# Shaping a minibinder for the arabinose operon regulatory protein

The target is the arabinose operon regulatory protein: MEVKQHTIRSIVQDRGLDLQQAIYISKHTKEIENYFAKHPHVINAFVIGLCIGGHAKIKVDLVEHTIQRGSLISLVPNAIVYPITVSEDIEIHSLMFSFDFITTSVSLFNTTLLETLRQQYVIDLDDTQLELLGDLYQATSKYHYSAHPIAEVQTHLFSALLLEIQGVYVHANKNTKAESRYEHLTKLFFALLYKHFKAERALQFYADQLCVTPQHLSTVIRTVTKHTLSYWISEMVILYSKSLLKTTSLTSKEIAAELNFAEPTLFSRFFKKNTGMTPNEYRKE

The starting binder, our first reference: RRLTRSELGMTIFDFYYIYKRSFDDEQKQFLLDLMLEFRREFSGPSDRIIEMDEFEDFIRRFFRRNGNDRFSDELLDRLLRFVRN

This is the structural model for those sequences.
């Protein structure tokens, strides 16, 4: 059984919109307020959030970020987002799209957008960038919700919006210091971890994929992050488990199977050891 | 494990992203073309389930049709191992 996740289709269906679209743009922050609940959420889509008011602290996968007016948030499919604090006056423009949408435009289909969004989840815009991106967002949203939007025009507007987002991320990346070899290997480890953690928890697997010895990988991760490889693997499993407990009706047995635990009791012990409470207690909280 | 069309498309990109330092420009373009052809070959909703043997057959056909001696069986084997894990 596949885990039910927040998808473009489920969001569109909840809003009574056309289910055939590969892209969604929010008109009002209230449309996405369910994602502000203070537990982890998995979103099976690319997500761009532009904060125009208020503030928040969020964790994306294993990294915390501070969000304020001018913050631009990007998520790749299956990222786990965890709102830790969210101000009552939070205001976010939200754009969600599929990988398929990126492949519909020659201008969009290149590696630059995907690479830059994966390198930085959150950047802060200056006032000029915020004004321009905000104006483009509003024009795109207004056209999208007009009486009879022409599909090709809508696609071009979304493409222009995404290209502007790509441009601001490229600019932000140019201001970033060059990464060390240790930092690079660490980044690749986390990319592999986010992809494989459900089934692969052995250090040897990750070392093999990165063509390094397990000893070298362990040393690098400990040096850069101040935590062991085992710690990070556990944190990812816990984060995903929390999202399943809060956003699905899966039993502990089904979660254990999804995460490739040999027995449901092993999952329950693991979860309690790492969180201080049983899976059932966490779900009810 | 059963994967959706969207998950498989992103898997090809993840392979590219993780190993891109080992690829020349031609190999990079080849993998981008693979991602485009995957979308064309397996149309439908993003949550469509695609069987692993269908996906592997597609990759092998793409390599046969579009590859050359420089895109040896080694790149194909690496990609297939990555997808299976």
């Amino acid at each position: 059984m596949e885990v039910k996740q927040h998808t473009i289709r489920s969001i569109v269906q909840d809003r009574g919109l056309d289910l055939q679209q590969a892209i969604y743009i929010s008109k009002h922050t209230k449309e996405i307020e369910n994602y502000f609940a203070k537990h982890p959420h998995v979103i099976n889509a690319f997500v761009i959030g532009l904060c125009i008011g208020g503030h928040a602290k969020i964790k994306v996968d294993l990294v915390e970020h501070t969000i304020q007016r001018g913050s631009l948030i990007s998520l790749v499919p299956n990222a786990i987002v965890y709102p830790i604090t969210v101000s009552e006056d939070i205001e976010i423009h939200s754009l969600m799209f599929s990988f398929d949408f990126i492949t519909t435009s020659v201008s969009l289909f290149n590696t630059t957008l995907l690479e830059t969004l994966r390198q930085q989840y959150v950047i802060d815009l200056d006032d000029t960038q915020l004004e321009l991106l905000g104006d483009l967002y509003q024009a795109t949203s207004k056209y999208h919700y007009s009486a009879h939007p022409i599909a090709e025009v809508q696609t071009h507007l979304f493409s222009a919006l995404l290209l502007e987002i790509q441009g601001v991320y490229v600019h932000a990346n140019k201001n970033t210091k060059a990464e060390s070899r240790y930092e690079h290997l660490t980044k690749l480890f986390f990319a592999l971890l986010y992809k494989h953690f459900k089934a692969e928890r052995a250090l040897q697997f990750y070392a093999d994929q990165l063509c390094v010895t397990p000893q070298h990988l362990s040393t690098v991760i400990r040096t850069v992050t101040k935590h062991t490889l085992s710690y990070w693997i556990s944190e990812m499993v816990i984060l995903y488990s929390k999202s399943l407990l809060k956003t699905t009706s899966l039993t502990s047995k089904e979660i254990a199977a999804e995460l490739n635990f040999a027995e449901p009791t092993l999952f329950s012990r693991f979860f309690k050891k790492n969180t201080g409470m049983t899976p059932n207690e966490y779900r009810k909280e | 494990r059963r994967l959706t069309r969207s998950e498989l498309g992103m898997t090809i990109f993840d392979f590219y992203y993780i190993y891109k330092r080992s690829f020349d420009d031609e190999q990079k373009q080849f993998l981008l073309d693979l991602m485009l052809e995957f979308r064309r070959e397996f149309s439908g909703p993003s949550d469509r389930i695609i069987e692993m043997d269908e996906f592997e057959d597609f990759i092998r056909r793409f390599f046969r049709r579009n590859g050359n001696d420089r895109f040896s069986d080694e790149l194909l084997d690496r990609l297939l191992r990555f997808v299976r894990n």

Every structure and binding verdict here is predicted from a model of the interface, not measured.

## 1. R1A, D14L, F82W

Is it true, as a colleague suggests, that the R1A, D14L, F82W mutant binds more poorly than the reference? Yes, predicted binding is far weaker.

In the reference, binder D14 on helix 1 forms salt bridges with target R118 and K195, binder F82 on helix 4 rests against that same lysine, and R1 has no lasting contact. The mutant cannot be placed reliably. Losing D14's charge is a plausible cause, though the mutations are not tested separately.

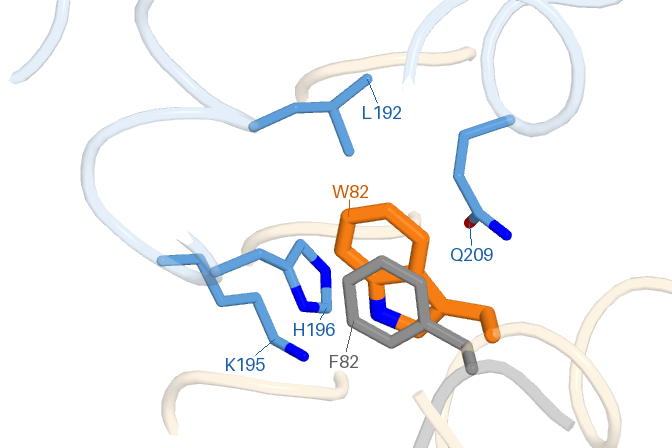
F82W beside target L192, K195, H196 and Q209, with the old side chain gray, the new one orange and target residues blue. The close-ups each come from a single predicted structure, whose polar contacts are dashed; the description keeps to bonds found in a majority of the models.

## 2. R1E, D14Q, N85I

True or false: R1E, D14Q and N85I change binding very little? False; modelled binding deteriorates sharply.

Binder N85 originally lies against target F205, and its backbone hydrogen-bonds to target H196. No dependable pose shows what replaces these contacts. Glutamine keeps binder position 14 polar but neutral, hinting that polarity alone may be insufficient.

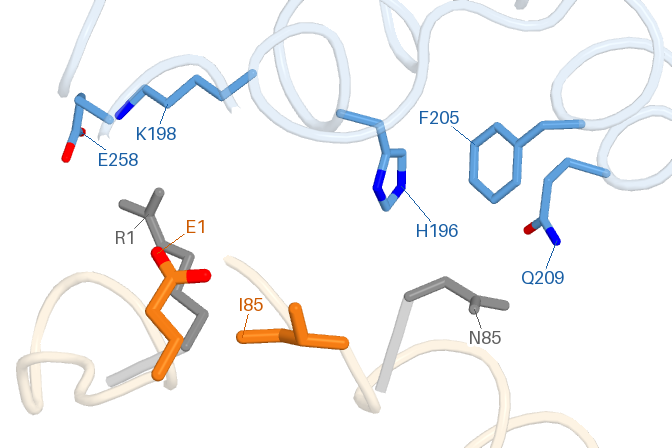
N85I and R1E, overlaid on the reference pose, with target H196, K198, F205, Q209 and E258.

## 3. R5E, G9E, F82I

Do R5E, G9E and F82I strengthen binding? No, it is predicted to become much weaker.

The binder's placement is again uncertain. In the reference, its R5 pairs with target D100 and its G9 grazes target F99, so both new glutamates might repel D100. F82I also removes the ring lying against target K195.

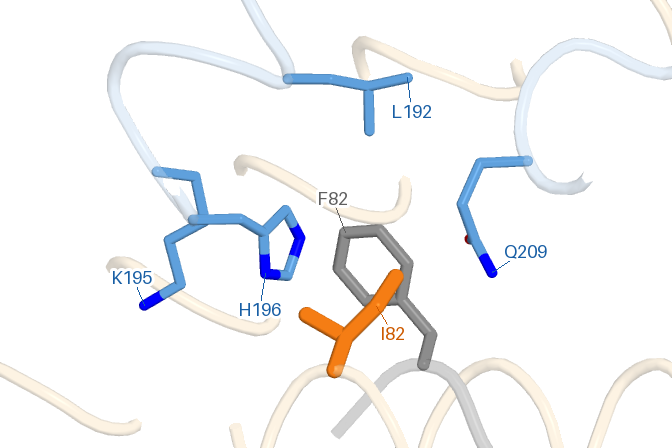
F82I with target L192, K195, H196 and Q209.

## 4. Y17H, L32Y, R39E

Do Y17H, L32Y and R39E improve binding? No, they make predicted binding worse.

Binder H17 keeps tyrosine's contact with target R118 but loses E115. On helix 2, Y32 gains hydrogen bonds to the backbone of target F109 and N110, and E39 gains one to target T103. However, E39 also sits against target D100, where charge repulsion may offset those gains.

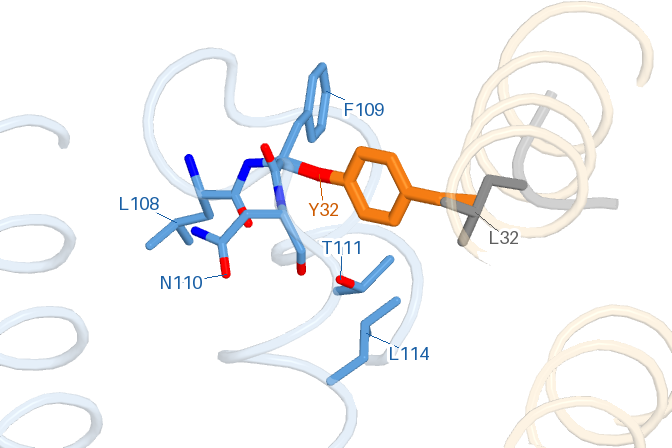
L32Y with target L108, F109, N110, T111 and L114.

## 5. E7N, L36Y, D47E

What's the verdict on E7N, L36Y and D47E? Neutral: computed binding is about the same, and the reference stays.

Binder position 7 loses faint contacts with target N78 and K195, as does loop position 47 with target R9. Binder Y36 meets target F109 just as leucine does, so the interface changes little.

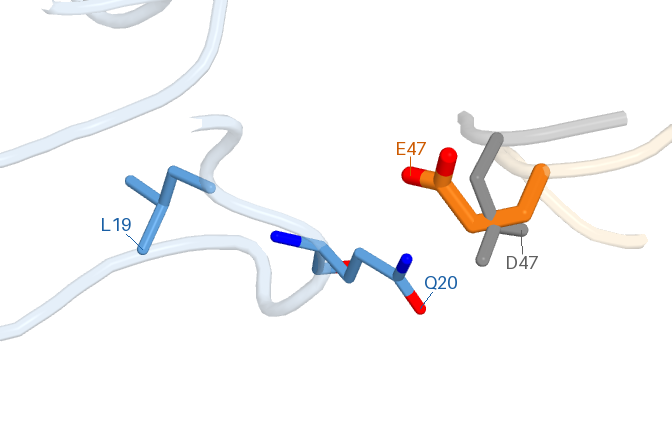
D47E with target L19 and Q20, the old binder overlaid on the new pose.

## 6. D14S, K20R, P45N

Is a colleague right to expect poorer binding from D14S, K20R and P45N? Yes, the prediction is for weaker binding.

Binder R20 preserves the salt bridge to target E115, though with less packing, and N45 still brushes target R9. The short, neutral S14 loses both bridges to target R118 and K195, making it the likeliest cause.

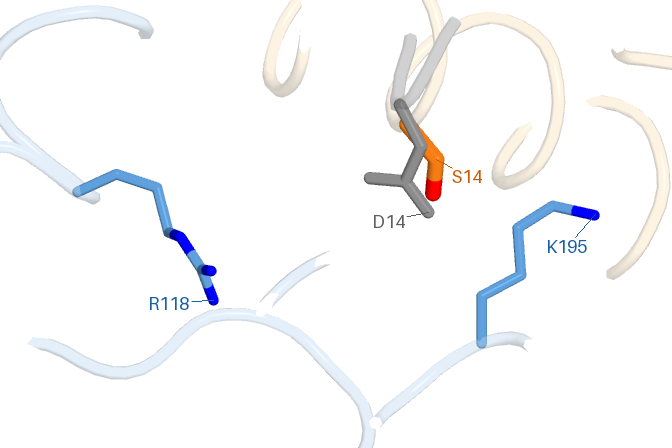
D14S with target R118 and K195.

## 7. T11V, Y19F, S46E

True or false: T11V, Y19F and S46E leave binding nearly unchanged? False; predicted binding improves, and this mutant becomes the reference.

Binder V11 gives up a hydrogen bond to target K195. F19 loses its hydrogen bonds to target Q209 but still packs there and now meets target L192, a suitable partner for a nonpolar ring. In the loop, E46 hydrogen-bonds to target S98 despite the like charge of D100 nearby. Binder R39 also gains a salt bridge to target D100. Together, the new contacts may outweigh the lost bonds.

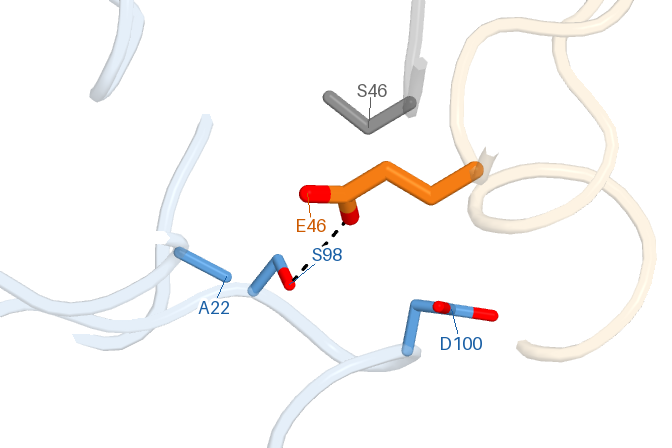
S46E with target A22, S98 and D100.

## 8. M10F, Y17T, R21N

Do M10F, Y17T and R21N strengthen binding? No, it weakens in the model.

Binder F10 retains methionine's contacts with target F46, P77 and F99. The smaller T17 hydrogen-bonds to target R118 but no longer reaches E115. Binder N21 still touches target H184, yet loses the hydrogen bond to it and the salt bridge to target E179. Shortening these two helix 1 side chains may explain the decline.

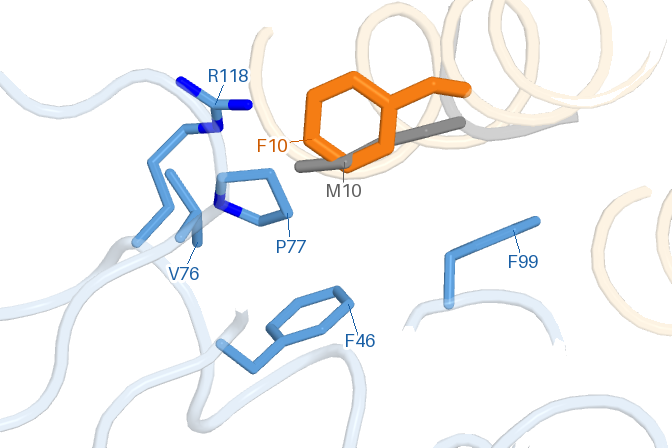
M10F among target F46, V76, P77, F99 and R118.

## 9. Y17W, F19L, F82H

Do Y17W, F19L and F82H improve binding? No, they are predicted to make it far worse.

Three aromatic contacts change at once: binder Y17 against target E115 and R118, F19 against target L192 and Q209, and F82 against target L192, K195, H196 and Q209. Altered shapes could spoil this packing, but without a trustworthy pose the cause stays open.

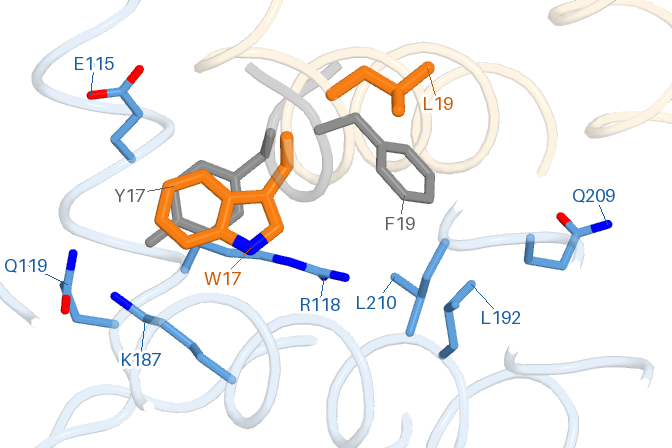
Y17W and F19L with target residues including E115, R118, L192 and Q209.

## 10. D14N, R39Y, D47N

What's the verdict on D14N, R39Y and D47N? Unfavourable, with much weaker predicted binding.

Each mutation removes a charge. Binder N14 trades its two salt bridges for a hydrogen bond to target R118. Y39 leans on target F99 instead of pairing with D100, and N47 loses the reference's bridge to target R9. The combined loss of ion pairs probably drives the drop.

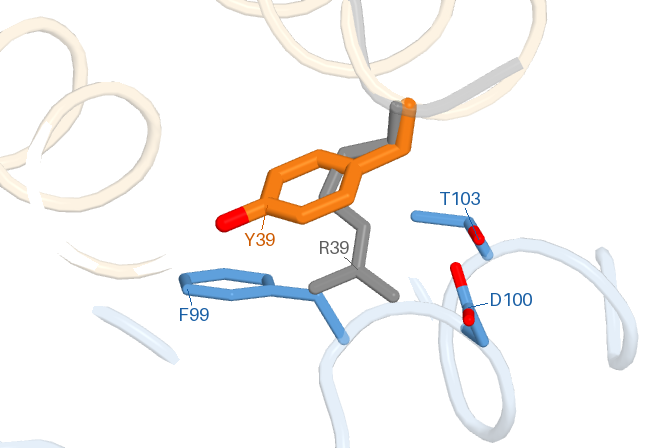
R39Y with target F99, D100 and T103, the old binder overlaid on the new pose.

## 11. G9K, Y17H, R39K

Would you agree with a colleague that the G9K, Y17H, R39K mutant binds more poorly than the reference? The prediction agrees, by a wide margin.

Binder K9 gains a salt bridge to target D100, while K39 loses one and instead hydrogen-bonds to that residue's backbone and to target T104. H17 again loses target E115, and binder M10 leaves target F46 and F99. The lost packing may cost more than the new polar contacts return.

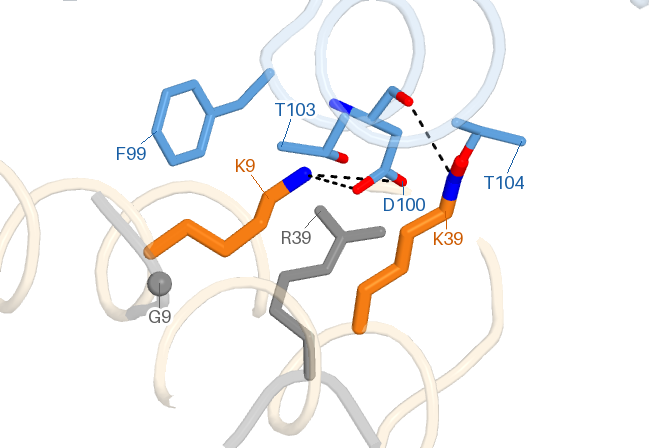
R39K and G9K with target F99, D100, T103 and T104.

## 12. S6L, G9Y, L32V

True or false: S6L, G9Y and L32V make little difference to binding? False; computed binding improves, and all three pass into the reference.

Binder L6 exchanges serine's hydrogen bond to the target D100 backbone for packing against target N44, P77 and F99. Y9 lays a ring on target F99 and hydrogen-bonds to D100, while V32 nestles against target F109, N110 and T111. Fuller coverage of these partly hydrophobic patches probably helps. The pose also shifts, with binder Y17 leaving target E115 and gaining A191, so no single mutation earns the credit.

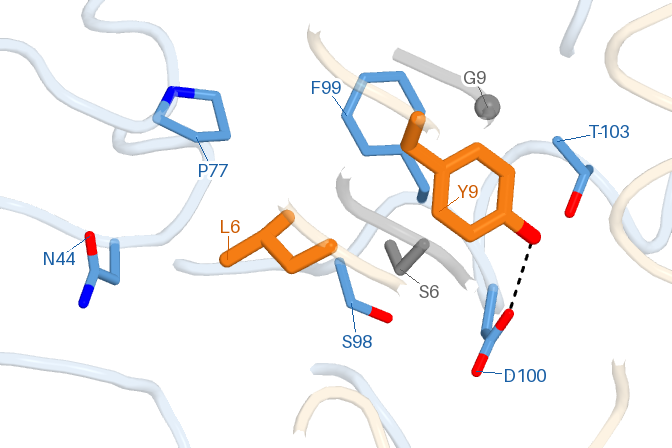
S6L and G9Y with target N44, P77, S98, F99, D100 and T103.

## 13. L8A, F30L, L36I

Do L8A, F30L and L36I strengthen binding? Yes, predicted binding is stronger, and this mutant becomes the reference.

Binder positions 8 and 30 make no lasting target contact before or after. I36 keeps target F109 but loses T103. Nearby, binder M35 gains target L114, and R39 moves a hydrogen bond from the backbone of target D100 to that of T103. Helix 2 may settle differently, but the contacts do not clearly explain the gain.

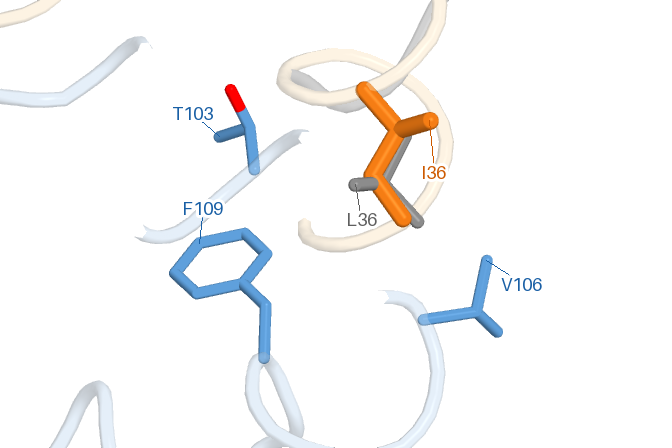
L36I with target T103, V106 and F109.

## 14. S43P, M52K, L76V

Do S43P, M52K and L76V improve binding? No, the predicted effect is roughly neutral, so they are not kept.

These binder positions lie in a loop, helix 3 and helix 4, respectively. None engages the target steadily in either design, which fits the outcome.

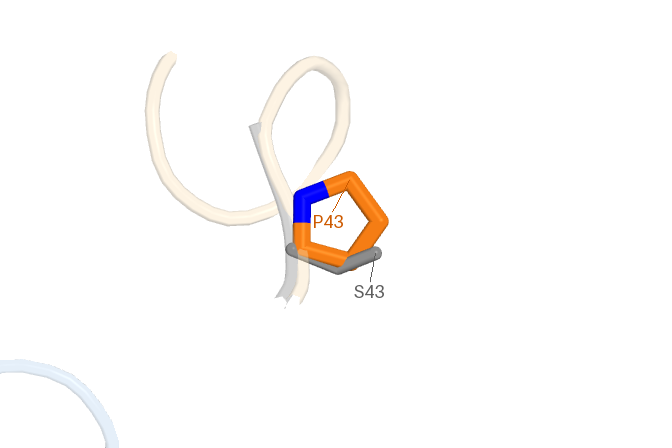
S43P, with no target residue near enough to draw.

## The final design

The best design is mutant 13, predicted to bind far better than the start. It carries S6L, L8A, G9Y, T11V, Y19F, F30L, L32V, L36I and S46E.

Its sequence is: RRLTRLEAYMVIFDFYYIFKRSFDDEQKQLLVDLMIEFRREFSGPEDRIIEMDEFEDFIRRFFRRNGNDRFSDELLDRLLRFVRN

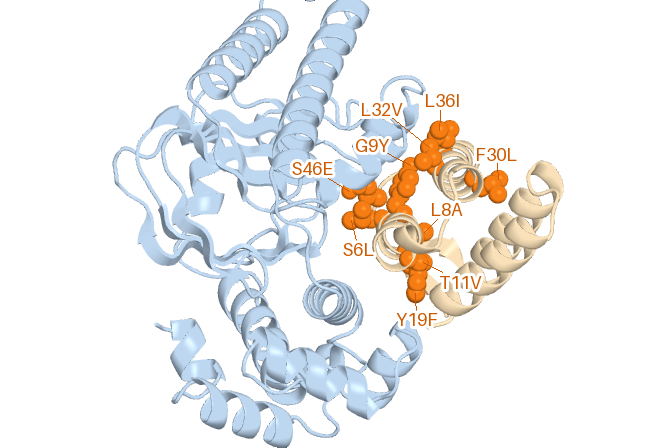
The final complex, with the target pale blue, the binder pale orange and side chains that differ from the start as orange spheres.

## What this target wants

The predictions favor an interface carried by binder helices 1 and 2, although each positional preference is inferred from grouped mutations.

On helix 1, they favor hydrophobic or aromatic side chains at L6, Y9, M10 and F13, gathered around target F99. Further along, binder Y16 covers target L114 and E115, while Y17 and I18 meet target A191. On helix 2, nonpolar V32, M35 and I36 suit target F109. Helix 4 adds the F82 ring against target K195.

Around this packing, the predictions favor complementary charges: aspartate at binder position 14 for target R118 and K195, and at 47 for target R9; arginine at 5 and 39 near target D100, and at 21 for target E179.

They disfavor every tested combination that neutralizes binder D14 or replaces Y17, R39 or F82, as well as the one placing acids at binder positions 5 and 9. Added hydrogen bonds alone are a poor guide to stronger predicted binding.